# A minibinder against a Desulfovibrio adenylyltransferase/cytidyltransferase family protein

The binder covers a surface of strand, helix and loop on an adenylyltransferase/cytidyltransferase family protein from an unclassified Desulfovibrio. This surface mixes hydrophobic side chains, arginines and accessible backbone.

Target sequence: MRIAMYPGTFDPLTNGHLSLIRRGCEVFDQIIVAVADNTPKRPLFSHEERVNMAREALKDEPRACVEPFSGLTVEYAAQRGAC

Starting binder, 94 residues: DSEFMKEIMEELKELLDAIENGEYTAEDVYDYLEENYGDEGEDVQYEADDIADNSNSLDEVLDALKEKYGEEKGKKYFKFFVIVTFFKLYFLVN

Computed backbone of the complex, before any changes:
């Protein structure tokens, strides 16, 4: 099983991000879309809003799952996400 | 959607297969990328990420790179962007 994790602020997830994720699903069995709480700039949308928008955008892609996270990306990745 | 994108994804799959089969290490892949894309790759990666954050498709990223660097270099840098991006996503959790 080949897994990847795509971390980012996703404020919001763009169609460019979606294109990349959908193409990645041709090679990966699962992509964890990890939505970061922390950002150097004030986001347009709340963390919950960004997660919800990403989940809606990816609802028809069963190989992608959306998970929120806080803190250092490498530490979250070591836990392998909850998908 | 394009034939070029299909070629990139197939190359990515072959490289990942080679890593998982023990034929290549992560270092071998980074050496391959540096040999083919040089020191310019890091600056291009930054720029392509920024374009992707503001784009409606990967085709827009490709077109922007072609406009800035020309047809041949733009395609080369787009391929680098895609492959490096997915390797980062893979090695983050593998």
């Amino acid at each position: 099983m080949r897994i990847a994790m795509y971390p980012g602020t996703f404020d919001p997830l763009t169609n460019g991000h979606l294109s990349l994720i959908r193409r990645g699903c041709e090679v990966f069995d699962q992509i964890i879309v990890a939505v970061a709480d922390n950002t150097p700039k004030r986001p347009l949308f709340s963390h919950e809003e960004r997660v919800n928008m990403a989940r809606e955008a990816l609802k028809d892609e069963p190989r992608a799952c959306v998970e929120p996270f806080s803190g250092l990306t490498v530490e979250y990745a070591a836990q392998r996400g909850a998908c | 959607d394009s034939e070029f994108m299909k070629e990139i994804m197939e190359e990515l799959k072959e490289l990942l297969d080679a890593i998982e089969n023990g034929e290549y290490t992560a270092e071998d892949v980074y050496d391959y990328l540096e040999e083919n894309y040089g020191d310019e790759g890091e600056d291009v990666q930054y720029e392509a990420d920024d374009i992707a954050d503001n784009s409606n498709s990967l085709d827009e990223v490709l077109d922007a790179l072609k406009e800035k660097y020309g047809e041949e270099k733009g395609k080369k840098y787009f391929k680098f962007f895609v492959i490096v991006t997915f390797f980062k996503l893979y090695f983050l959790v593998n």

Every structure and binding outcome here is computed, and none comes from measurement. Each step changes the binder, starting from and comparing with the best design so far.

## The binder's last helix

Problem 1. How does p.Phe86Leu affect predicted recognition of the target?

Solution. Predicted recognition suffers. Like phenylalanine, leucine in helix 5 lies against target Leu20, Gly24 and Phe28. The partners are unchanged, but a broad ring may cover the space over glycine more fully. Phe86 stays.

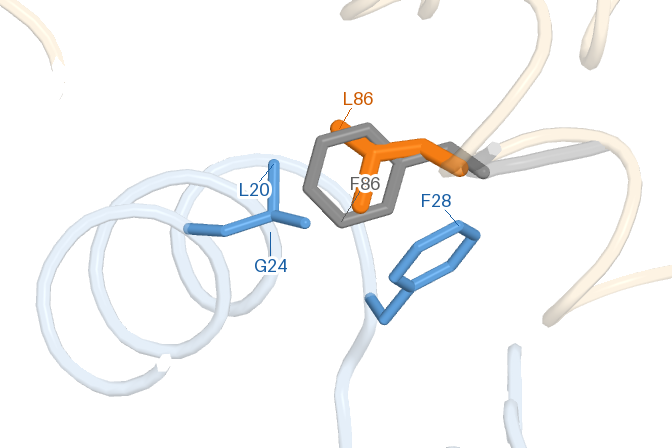
The p.Phe86Leu change beside target Leu20, Gly24 and Phe28, with the old side chain gray, the new one orange and target residues blue. The close-ups each come from a single predicted structure, whose polar contacts are dashed; only those that persist from model to model count as bonds in the text.

## The first helix

Problem 2. Is the p.Lys13Glu variant predicted to be the better binder?

Solution. No, it is predicted to be comparable. Both side chains rest on target Val27, probably through their carbon stems, which would make the terminal charge unimportant. Lys13 stays.

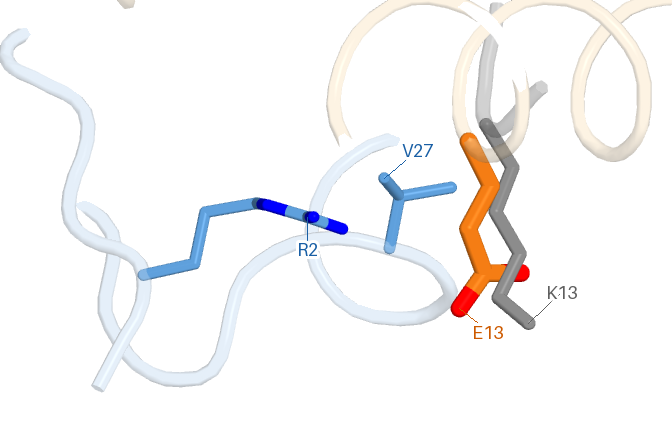
The p.Lys13Glu change with target Arg2 and Val27.

Problem 3. Statement: p.Glu20Asp would impair predicted recognition. True?

Solution. Not true; modelled recognition stays steady. Aspartate is a carbon shorter but still forms the salt bridge to target Arg2. Glu20 is retained.

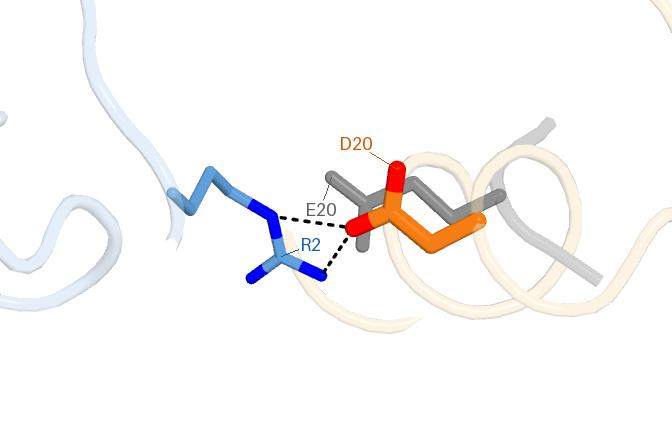
The p.Glu20Asp change with target Arg2.

## Helix 3 and its following loop

Problem 4. True or false: p.Ala52Ser makes the binder weaker in the prediction.

Solution. False; predicted binding barely shifts. Alanine in helix 3 only grazes target Thr14 and Gly16, and serine finds no lasting partner for its hydroxyl. Ala52 stays.

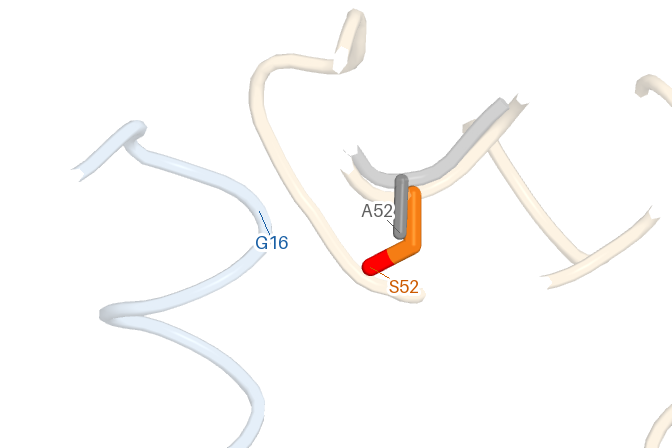
The p.Ala52Ser change near target Gly16.

Problem 5. Would p.Ser55Ala likely compromise the binder's modelled hold?

Solution. Unlikely; the predicted hold stays about the same. This loop position hydrogen-bonds to target Gly16 backbone to backbone, which alanine does too. Ser55 stays.

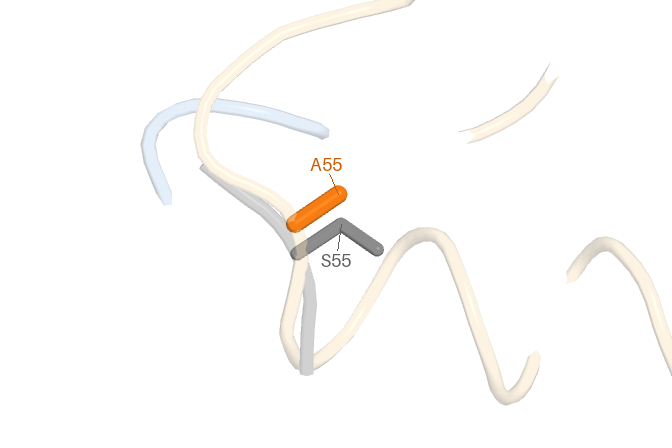
The p.Ser55Ala change, with no target residue close enough to be drawn.

## Helix 5 and the contacts around target Gly16

Problem 6. What do p.Phe86Ser and p.Leu89Phe together do to predicted recognition?

Solution. Predicted recognition suffers greatly, and the binder shifts on the target. Ser86 touches target Tyr6 and Leu20 but leaves Gly24 and Phe28. Leu89 had packed against target Met5 and Tyr6 and bonded to the Met5 backbone, whereas Phe89 merely brushes target Ile3.

Binder Ser55, Tyr90 and Leu92 also lose contacts, and new packing by binder Leu12, Val82 and Phe87 apparently cannot compensate. Either change could be responsible, and both are dropped.

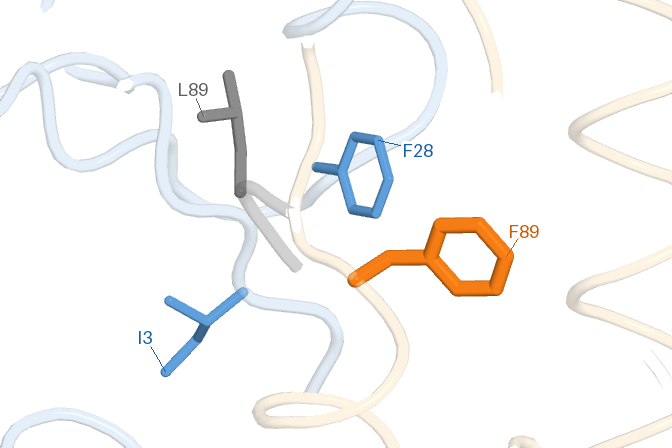
The p.Leu89Phe change with target Ile3 and Phe28, the old binder laid onto the new pose.

Problem 7. Is the variant with p.Ala52Asn and p.Leu89Met predicted to be the better binder?

Solution. Yes, it is predicted to be better. Where alanine hardly reached the target, Asn52 lies against target Gly16 and makes a backbone hydrogen bond to target Thr14. Met89 preserves leucine's backbone bond to target Met5 and its packing on Met5 and Tyr6. The new contacts are at position 52, but neither change is isolated, so the credit cannot be divided. Both are carried forward.

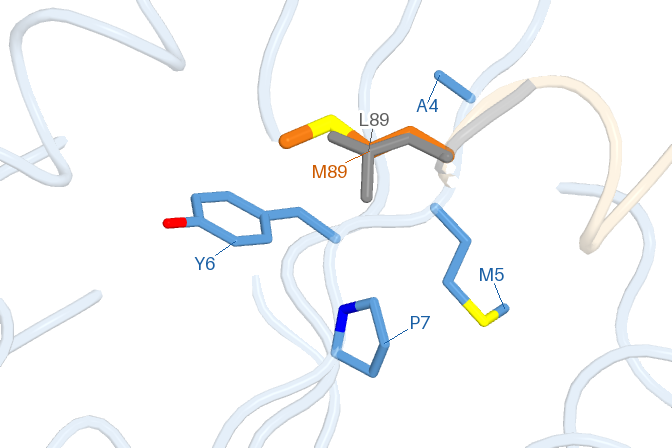
The p.Leu89Met change with target Ala4, Met5, Tyr6 and Pro7.

Problem 8. Statement: p.Ser55Ala, made in this updated design, would impair predicted recognition. True?

Solution. Not true; predicted recognition improves. Here Ser55 only skims target Thr14, Asn15 and Gly16, and alanine restores the backbone bond to Gly16. In step 5 serine already made that bond, which may explain why the same change was neutral there. Ala55 joins the best design so far.

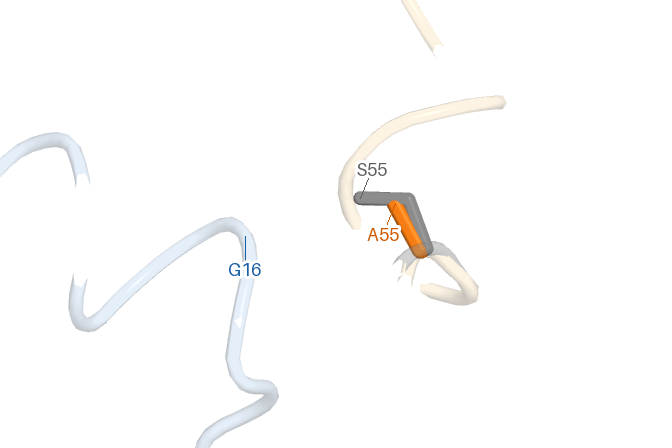
The p.Ser55Ala change beside target Gly16.

Problem 9. True or false: p.Asp53Glu with p.Phe86Tyr weakens predicted binding.

Solution. False; computed binding hardly moves. Glu53 in helix 3 keeps aspartate's hydrogen bond to target His17 and adds a backbone bond to target Thr14, while binder Asn52 loses its own. Tyr86 retains the ring's packing, extends it to target Arg23, and hydrogen-bonds to the backbone of target Leu20 and Gly24. Binder Thr85 also meets target Leu20.

The extra contacts bring no net gain, perhaps because burying polar groups costs them their bonds to water. Neither change is kept.

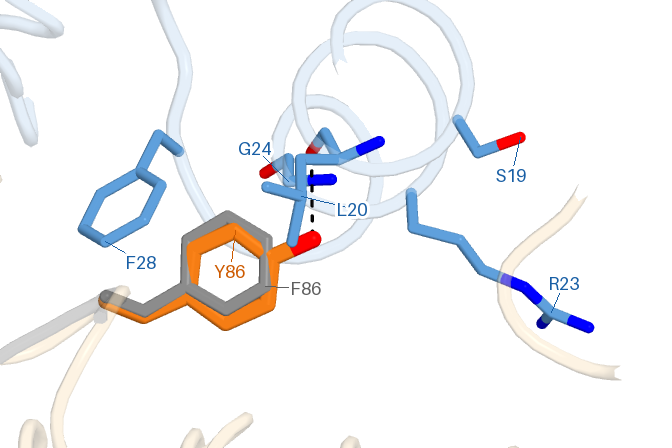
The p.Phe86Tyr change with target Ser19, Leu20, Arg23, Gly24 and Phe28.

## The leucines of helices 1 and 5

Problem 10. Would p.Leu16Asp with p.Leu92Thr likely compromise the modelled hold?

Solution. Yes, the predicted hold is severely compromised. Leu16 had packed against target Arg2 and Phe28; aspartate instead forms a salt bridge with Arg2 and touches target Val27. Leu92 had nestled among target Met5, Pro7, Thr73, Val74 and Ala77, while the shorter, more polar threonine keeps no stable contact.

Binder Met9 also leaves target Val27, binder Val93 leaves target Ala77, and binder Asn94 loses its bond to the target Ile3 backbone. Lost hydrophobic burial is a plausible cause, though the two changes cannot be separated. Both leucines stay.

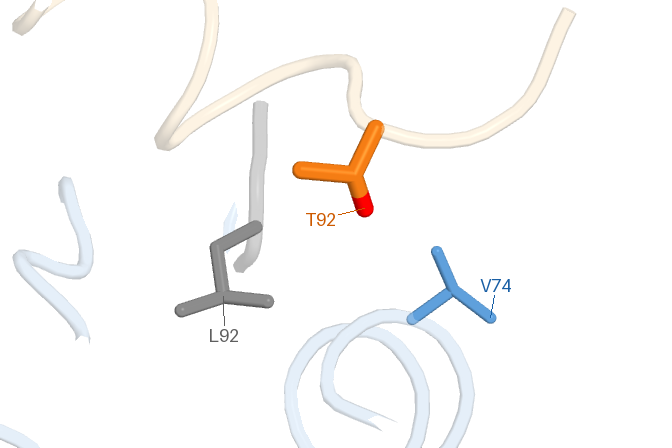
The p.Leu92Thr change with target Val74, the old binder laid onto the new pose.

## Helix 3 beside target His17

Problem 11. What is the effect of p.Asn52Leu on predicted recognition?

Solution. Predicted recognition improves. Leucine gives up a hydrogen bond that asparagine makes here to the target Gly16 backbone. It keeps the backbone bond to target Thr14 and packs against target His17 as well as Gly16. Since alanine and serine scarcely reach the target, the position seems to reward a larger side chain, preferably nonpolar. Leu52 is carried forward.

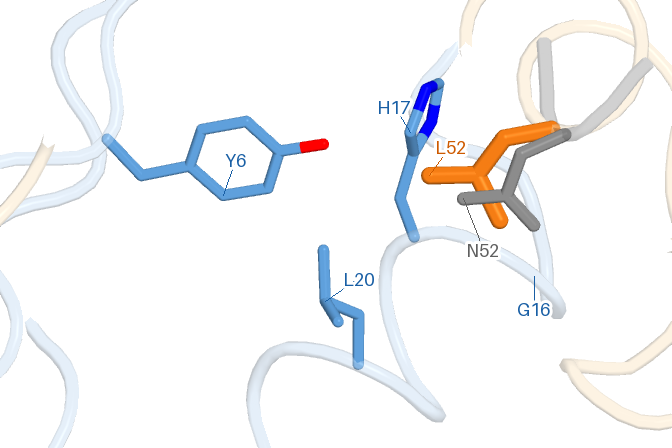
The p.Asn52Leu change with target Tyr6, Gly16, His17 and Leu20.

## Contacts with the target's arginines and histidine

Problem 12. Is the p.Asp17Glu variant predicted to bind better?

Solution. No, the prediction is comparable. Aspartate in helix 1 forms a salt bridge with target Arg2, which glutamate only brushes. The bridge seems dispensable, perhaps because binder Glu20 also pairs with that arginine. Asp17 stays.

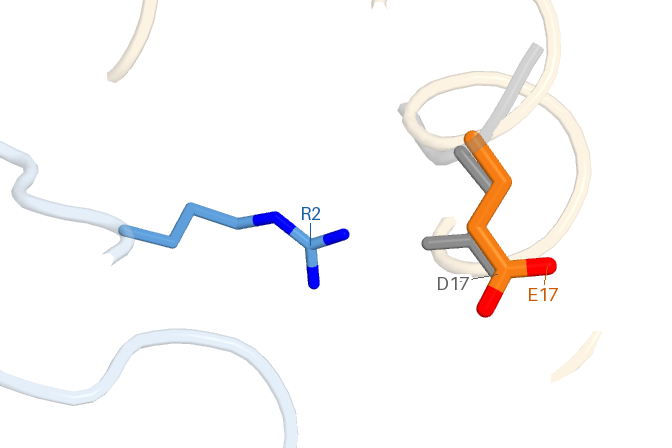
The p.Asp17Glu change with target Arg2.

Problem 13. Statement: p.Met5Tyr would impair predicted recognition. True?

Solution. Not true; modelled recognition holds steady. In helix 1, methionine and tyrosine both lean on target Arg23, whose long side chain can apparently accommodate a flexible chain or a ring. Binder Met5 stays.

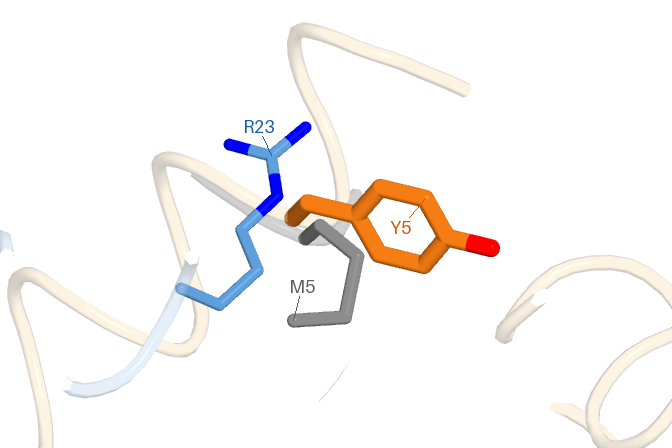
The p.Met5Tyr change with target Arg23.

Problem 14. True or false: p.Asp53Ala makes the binder weaker in the prediction.

Solution. False; predicted binding is essentially unchanged. Alanine loses the hydrogen bond to target His17 and only grazes it and Thr14. Meanwhile binder Leu52 gains packing on target Leu20, and binder Leu58 gains a backbone bond to target Ser19 and packing on target Arg23. These may offset the loss. Asp53 is retained.

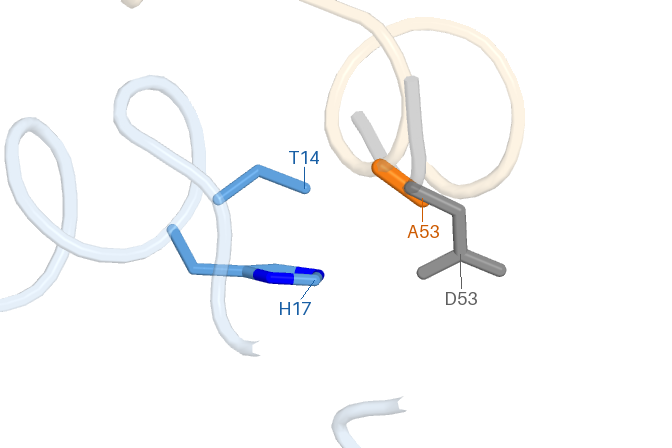
The p.Asp53Ala change with target Thr14 and His17.

Problem 15. Would p.Asp17Lys likely compromise the modelled hold?

Solution. Unlikely; the predicted hold stays much the same. The salt bridge to target Arg2 disappears, but lysine scarcely meets the arginine, which may limit repulsion. As in step 12, this bridge appears to matter little. Asp17 stays.

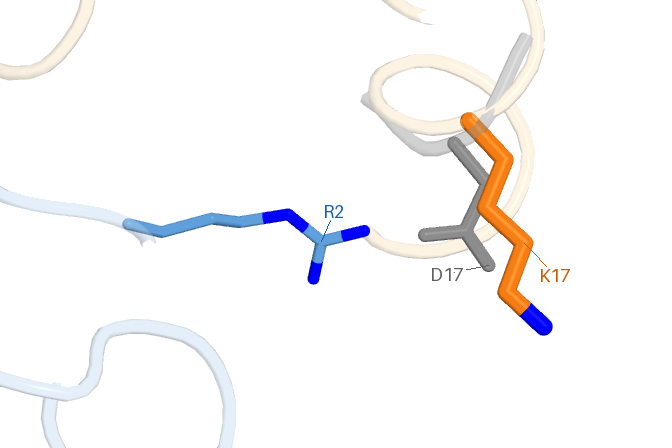
The p.Asp17Lys change with target Arg2.

## The loop after helix 3

Problem 16. How do p.Ala55Ile and p.Ser57Ala together affect predicted recognition?

Solution. Predicted recognition suffers greatly. Ile55 loses alanine's backbone bond to target Gly16 and only skims Thr14 and Gly16. Ser57 had lightly touched target Asn15, Gly16 and Ser19, while Ala57 grazes only Gly16. Bulky, branched isoleucine may keep the backbones apart, although losing the serine could contribute. Both changes are discarded.

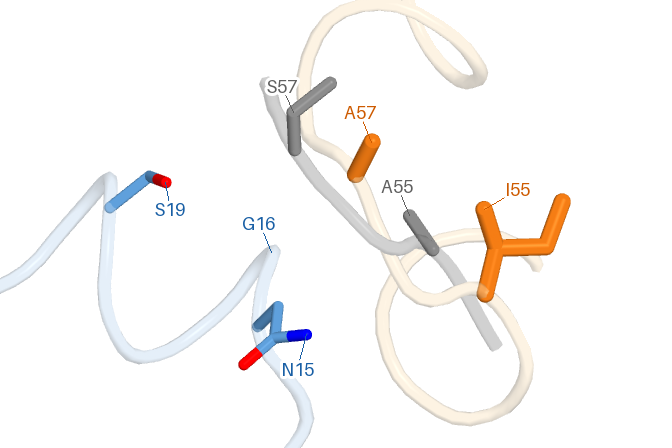
The p.Ala55Ile and p.Ser57Ala changes with target Asn15, Gly16 and Ser19.

## The whole interface

The best design overall comes from step 11 and differs from the start by p.Ala52Leu, p.Ser55Ala and p.Leu89Met. It is predicted to bind far better than the starting design, with a confidently modelled interface.

Final binder: DSEFMKEIMEELKELLDAIENGEYTAEDVYDYLEENYGDEGEDVQYEADDILDNANSLDEVLDALKEKYGEEKGKKYFKFFVIVTFFKMYFLVN

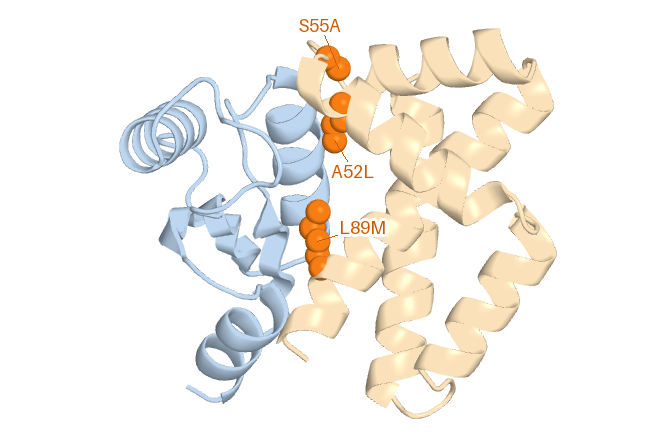
The final complex, with the target pale blue, the binder pale orange and side chains that differ from the start as orange spheres.

The predictions favor a hydrophobic helix 5. Binder position 86 suits an aromatic ring over target Leu20, Gly24 and Phe28. Leucine or methionine at binder position 89 packs on target Met5 and Tyr6, while binder Leu92 and Val93 cover the area around target Met5 and Ala77. From helix 1, Leu16 adds packing on target Phe28.

Around target Gly16, the predictions favor leucine at binder position 52 and a small residue at 55, best alanine, that lets the backbones bond. Binder positions 5, 13, 17, 20 and 53 tolerate the changes tried, including lost polar contacts at 17 and 53.

The models argue against leucine at 86 and, with the caution that these come in pairs, against serine at 86 with phenylalanine at 89, polar replacements for Leu16 and Leu92, and isoleucine at 55 with alanine at 57. Overall they favor close nonpolar packing and backbone hydrogen bonds over additional polar side-chain contacts.